# Shaping a nanobody against an ArsR-type helix-turn-helix protein

A glutamate on one helix of the target, a bacterial HTH arsR-type domain-containing protein, offered a nanobody several holds at once: a charged tip, a short hydrocarbon stem and an accessible backbone. All structures and binding changes described here are plausible, but they were computed and never measured.

Target sequence: MQMAHNGTMSPEALILVAARFKVLAEPTRLQILQLLRNGEASVNELTEAVASTQPNVSKHLRVLQEADLVARRQDGNNVFYSIADKTVFKLCDVVCGSLKNKFEEQAAIFA

Starting nanobody: EVQLVESGGGVVQPGGSLRLSCVASRISVRFNSMAWYRQTPGNQRDWLATINFFGDLAYADSVKGRFTVSRDNAKNTVYLQMNSLRPEDTALYYCRDFNRNYWGQGTLVTVSS

Computed backbone of the complex, before any changes:
């Protein structure tokens, strides 16, 4: 599948990129990714950290796993998740940086 | 680097109240999932309460209705208000930052008549 030609995204790439953004357009899933940034965590630990229910956290983890953003590892009776695609943080950092710059520019206008 | 310092522990009678504080340095409590745990001798640390990144709250069944977690972003502090204390609440209480997996040193709570 060709993703781009001379810097222009193919129609197929547009669909895949849009699907990736839909997975990331959920604050709970972004929180889970942030919690996994520095290492793996069990489903129980993520549930405690997110302050949610285990079914809800497991649902979000399944969405992230199906999108290849996290990987599942079973060790005995415990299930652990880890980041499978670290490039997601490059995207988040760019968006966060852009929002920060825009907010600082707006604040400077009203000072 | 990151430090979490618990305080407010002490000796209290059954039915009494205590407020624990966890002062954070080098992290912001408003941008992290912060939690309280407790540990009795010979046992694992038990999760009690979380205040997450968005301010959502969750509690273990054993403390629900009696304990309240909160935070003061200006003081960079997380609190655990403990009411209707029972002898089984006697434990070493810990503050935890989930995002970087840091723990405080703990503060001792003793509930006895």
């Amino acid at each position: 599948m060709q993703m781009a030609h001379n810097g222009t995204m193919s129609p197929e790439a547009l669909i895949l990129v849009a699907a990736r953004f839909k997975v990331l357009a959920e604050p709970t899933r972004l929180q889970i990714l942030q919690l996994l940034r520095n290492g793996e965590a069990s489903v129980n630990e993520l549930t405690e950290a997110v302050a949610s229910t285990q079914p809800n956290v497991s649902k979000h983890l399944r969405v992230l796993q199906e999108a290849d953003l996290v990987a599942r590892r079973q060790d005995g009776n415990n299930v652990f998740y880890s980041i499978a695609d670290k490039t997601v943080f490059k995207l988040c950092d760019v968006v966060c940086g852009s929002l920060k710059n825009k907010f600082e520019e707006q604040a400077a206008i009203f000072a | 680097e990151v430090q979490l310092v618990e305080s407010g522990g002490g000796v209290v009678q059954p039915g009494g109240s205590l407020r624990l504080s966890c002062v954070a340095s080098r992290i912001s409590v408003r941008f992290n999932s912060m939690a309280w745990y407790r540990q009795t001798p010979g046992n694992q640390r038990d999760w009690l309460a979380t205040i997450n990144f968005f301010g959502d709250l969750a509690y273990a069944d054993s403390v629900k209705g009696r304990f309240t977690v909160s935070r003061d972003n200006a003081k960079n502090t997380v609190y655990l208000q403990m009411n209707s204390l029972r002898p089984e609440d006697t434990a070493l209480y810990y503050c935890r930052d989930f995002n970087r997996n840091y723990w405080g040193q703990g503060t001792l709570v003793t509930v006895s008549s």

Residues are numbered sequentially along each chain, without an antibody numbering scheme. That glutamate, target E48, hydrogen-bonded to binder Y37 and T50 and lay against binder W47 and F98. Nearby, binder R96 formed a salt bridge with target E45, and binder S33 hydrogen-bonded to target Q31 and the A49 backbone.

Each step made substitutions in the template, meaning the best design so far, and was compared with it.

## Step 1: N52D

Binder N52, in CDR2, hydrogen-bonded to the backbone of target V50 and rested against V50 and A51. With aspartate there, computed binding fell sharply, and no reliable pose emerged. Aspartate keeps asparagine's shape but cannot donate a hydrogen bond, so it may have set a negative charge against a backbone carbonyl.

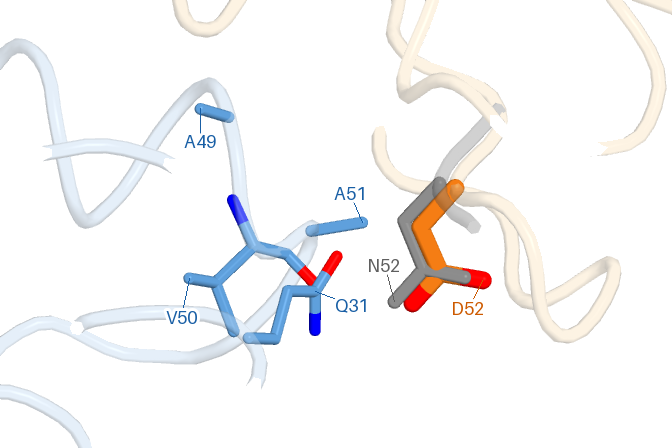
N52D overlaid on the template's pose, with the old side chain gray, the new one orange, and target Q31, A49, V50 and A51 blue. Only one of the repeated predictions is pictured each time, with dashes for its possible hydrogen bonds; the discussion ignores those that don't recur across predictions.

## Step 2: N52S, F54R, L57G

Besides N52, this step replaced binder F54, which lay against target P27 and Q31, and L57, which grazed target A51. Predicted affinity was much lower, and the binder could not be placed with confidence. A shorter donor, a new charge or a looser loop could each have contributed.

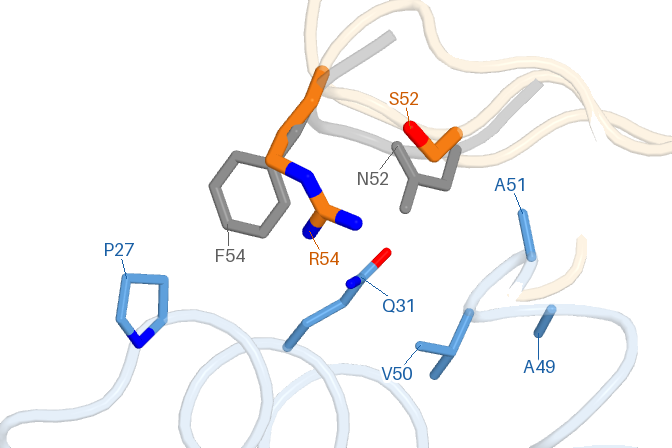
N52S and F54R on the template's pose, near target P27, Q31 and V50.

## Step 3: T50V, N52I, F53S

Binder T50 and N52 bonded to the backbones of target E48 and V50, respectively, while F53 brushed target Q31. Computed binding dropped steeply, leaving the pose uncertain. Valine and isoleucine side chains cannot form hydrogen bonds, a likely cause, though no substitution was isolated.

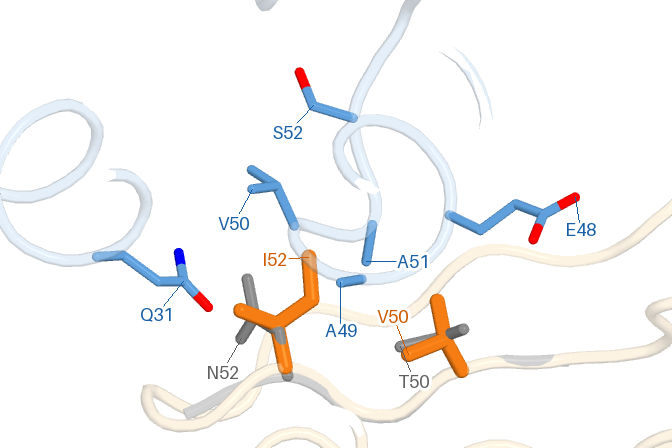
T50V and N52I on the template's pose, beside target E48 to S52.

## Step 4: N52R

Arginine replaced the asparagine that bonded to target V50. The result was far lower predicted affinity and no dependable pose. Arginine can donate hydrogen bonds, but was probably too long for this close approach to the backbone.

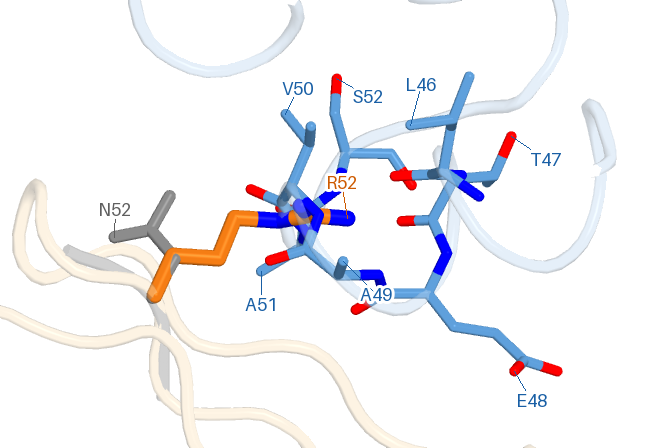
N52R on the template's pose, beside target L46 to S52.

## Step 5: F98L

Binder F98, in CDR3, covered target E48 and A49. Leucine sent computed binding far down, with no trustworthy placement. Hydrophobicity alone seemed insufficient, perhaps because a flat ring fits this helix surface more closely.

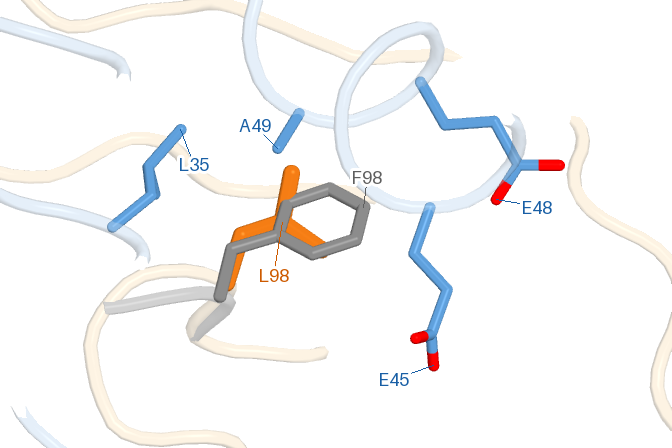
F98L on the template's pose, near target L35, E45, E48 and A49.

## Step 6: S33N, N52V, L57I

Binder S33, in CDR1, bonded to target Q31 and A49; N52 bonded to target V50, and L57 skimmed target A51. Predicted affinity was much lower, and the pose was unresolved. Disturbing two backbone-binding residues together may explain the loss.

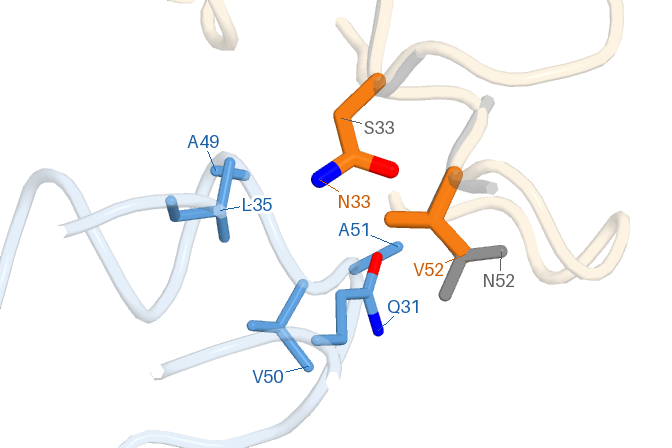
S33N and N52V on the template's pose, near target Q31, A49 and V50.

## Step 7: F53Q, F54L, F98H

Three binder phenylalanines changed: F53 at the edge of target Q31, F54 on P27 and Q31, and F98 on E48 and A49. Computed binding went down heavily, without a credible pose. Given step 5, position 98 was a suspect, but the effects could not be separated.

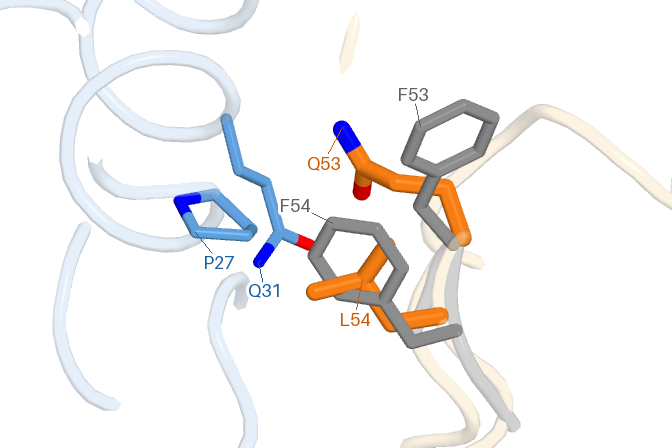
F53Q and F54L on the template's pose, facing target P27 and Q31.

## Step 8: F54W

The binder ring resting on target P27 and Q31 was enlarged. Predicted affinity was lower, and the placement became unreliable. Tryptophan may have been too bulky here.

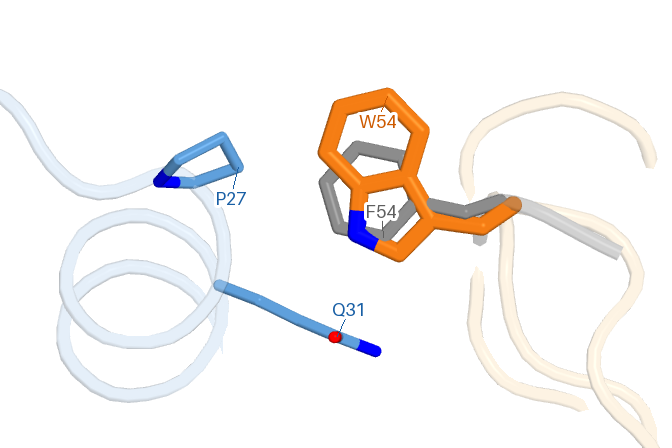
F54W beside target P27 and Q31.

## Step 9: N99W

Binder N99, in CDR3, hydrogen-bonded through its backbone to target N38. Computed binding was essentially unchanged, so the template stayed. Tryptophan settled against target Q31 and L35, and this new packing may simply have offset the lost bond.

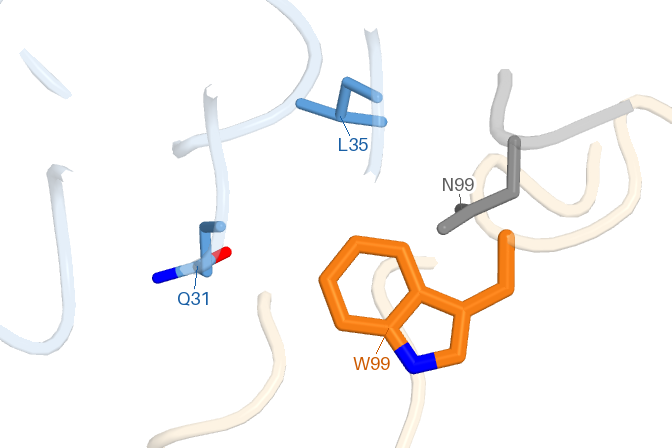
N99W beside target Q31 and L35.

## Step 10: L57F, R96S, N99Y

Binder L57 grazed target A51, R96 paired with target E45, and N99 bonded to target N38. A large fall in computed binding followed, with no convincing pose. Serine cannot supply arginine's salt bridge, a plausible cause that was not tested alone.

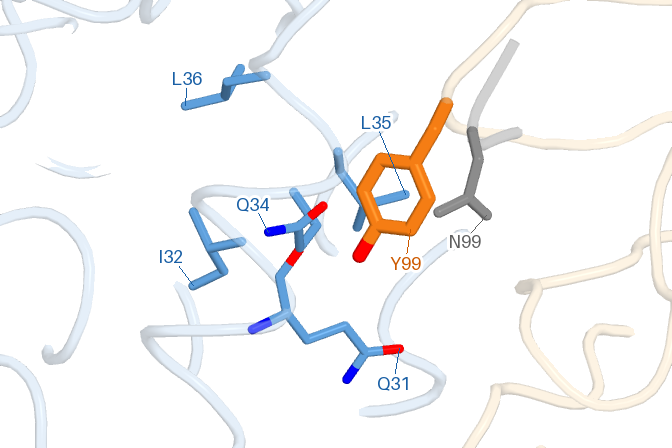
N99Y on the template's pose, near target Q31, Q34 and L35.

## Step 11: T50Y

Binder T50 bonded to the target E48 backbone and nestled against E48, A49 and A51. Tyrosine gave much lower predicted affinity and an undetermined pose. Its hydroxyl sits at the far end of a ring that probably could not fit.

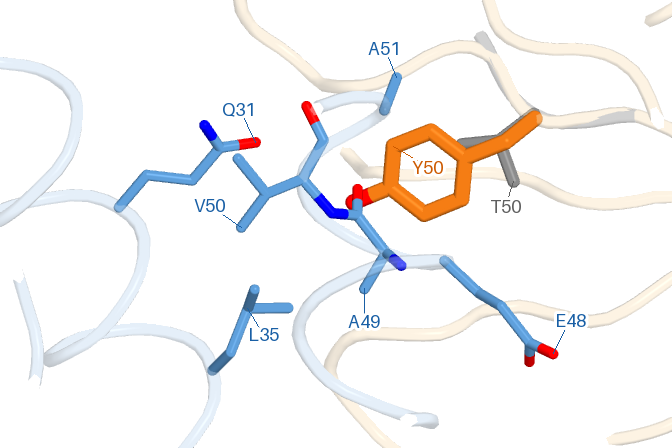
T50Y on the template's pose, near target E48 to A51.

## Step 12: F98P

Proline replaced the binder ring covering target E48 and A49. Computed binding plunged, and no pose was dependable. As with leucine, the aromatic face was gone, and proline may also have distorted CDR3.

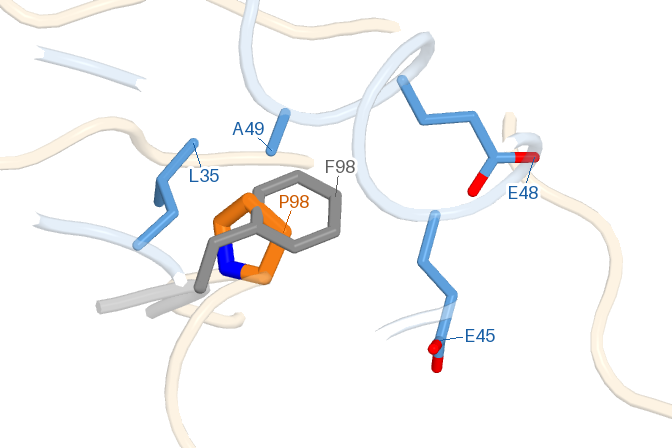
F98P on the template's pose, near target L35, E45, E48 and A49.

## Step 13: F54L, L57I, R100G

Binder F54 lay on target P27 and Q31, while L57 and R100 only brushed target A51 and N38, respectively. Predicted affinity was higher, and this variant became the template.

L54 touched P27 and Q31 lightly, I57 still grazed A51, and G100 made no consistent contact. Binder N52 gained a hydrogen bond to target Q31 but lost its packing on A51. Trimming the periphery may have let the loops settle differently, though no single substitution could be credited.

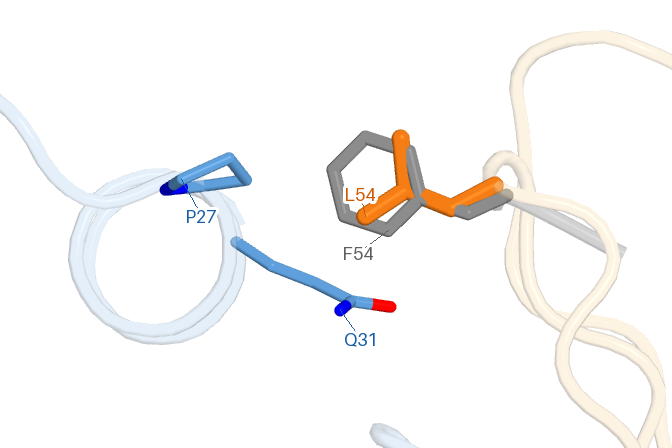
F54L beside target P27 and Q31.

## Step 14: N99D

In the new template, binder N99 lightly touched target Q34, L35 and N38. Aspartate drove computed binding steeply down and left the pose in doubt. Since tryptophan had been tolerated earlier, the likely problem was a negative charge near a site already carrying E45 and E48.

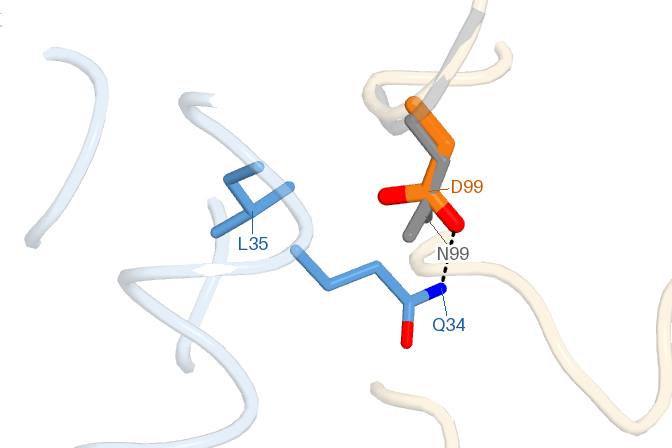
N99D beside target Q34 and L35.

## Step 15: F53Q

Binder F53 now rested against target Q31. Computed binding went up with glutamine, which was carried forward. Q53 only brushed Q31, and binder S33 lost its bond to that residue, so the contacts did not explain the gain.

The presence of both F53Q and F54L in this template also pointed toward F98H as the problem in step 7, although the backgrounds differed.

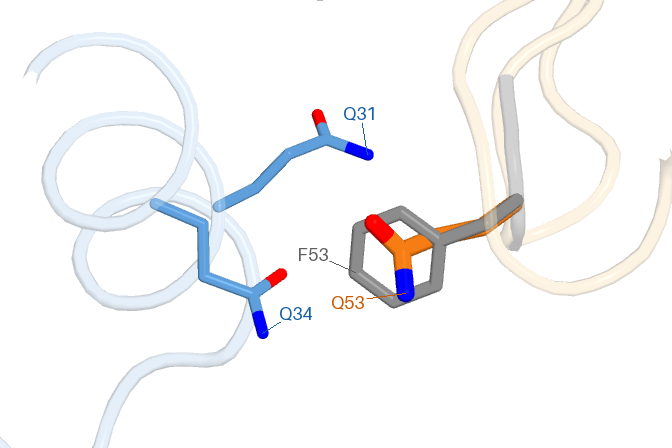
F53Q beside target Q31 and Q34.

## Step 16: N52S, Q53V, L54F

Binder N52 bonded to the target V50 backbone, Q53 skimmed target Q31, and L54 sat on target P27. Predicted affinity was lower, and the template was kept.

V53 and F54 packed against Q31, F54 also covered P27, and binder S33 regained its Q31 bond. However, S52 made only glancing contacts, and binder Y37 lost its bond to target E48. The extra contact around Q31 apparently did not make up for the missing bonds to V50 and E48.

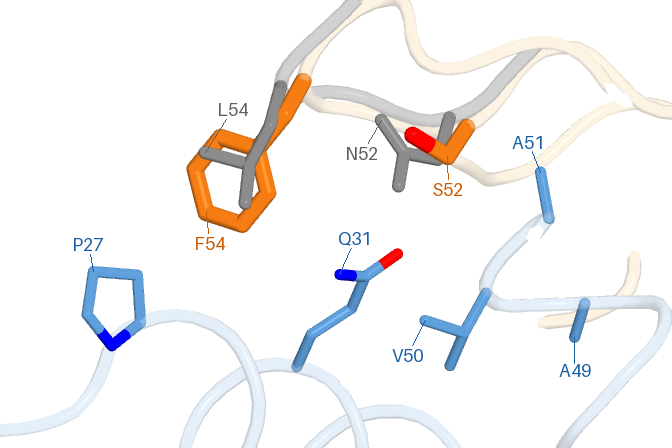
N52S and L54F near target P27, Q31 and V50.

## Step 17: T50G, D56Y, I57K

Binder T50 held the target E48 backbone, while D56 grazed target V50 and A51, and I57 grazed A51. Computed binding fell a long way, with no reliable pose. Glycine removed both threonine's hydroxyl and its packing, a likely cause, though the other substitutions may have contributed.

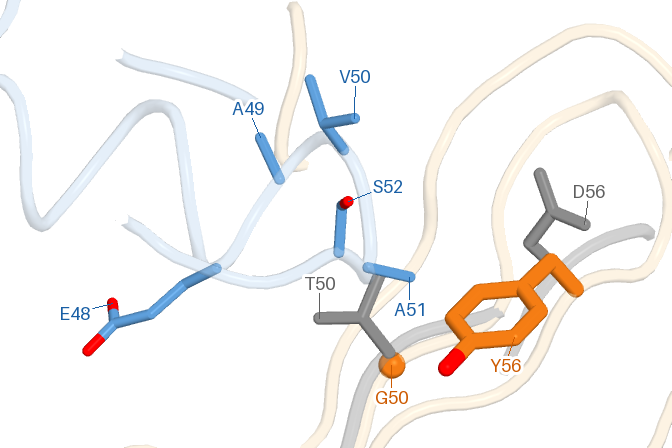
T50G and D56Y on the template's pose, beside target E48 to S52.

## The resulting design

The best design came from step 15 and carried F53Q, F54L, L57I and R100G. Its predicted affinity was much higher than that of the starting nanobody, and its interface was modelled with moderate confidence.

Final nanobody: EVQLVESGGGVVQPGGSLRLSCVASRISVRFNSMAWYRQTPGNQRDWLATINQLGDIAYADSVKGRFTVSRDNAKNTVYLQMNSLRPEDTALYYCRDFNGNYWGQGTLVTVSS

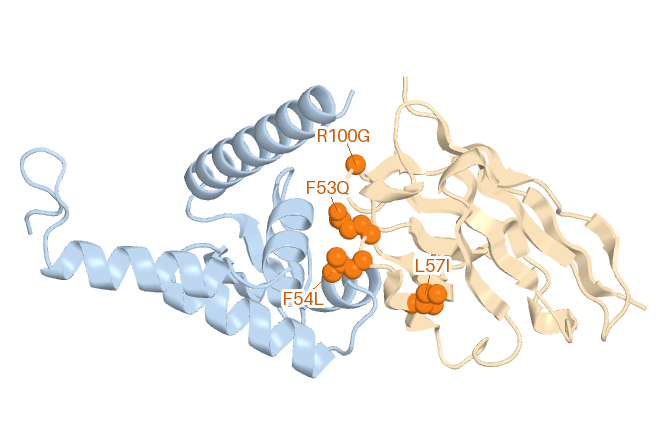
The whole final complex, with the target pale blue, the binder pale orange, and side chains that differ from the start as orange spheres.

## What this target wants from a binder

The predictions favored a close grip on target E45 to A51. Small polar binder residues met the target backbone: S33 at A49, T50 at E48 and N52 at V50. Binder F98 supplied an aromatic face over E48 and A49, and R96 a positive charge for E45. Single substitutions supported the choices at 50, 52 and 98, whereas S33 and R96 changed only in combinations. Binder Y37 and W47 at target E48, and A58 at target A51, completed the interface but were never varied.

Toward target P27 and Q31, the predictions favored glutamine at binder position 53 and, as part of a combination, leucine at 54; more contact there did not reliably help. They argued against aspartate at 52 or 99, bulky replacements at 50, 52 or 54, and giving up the phenylalanine at 98.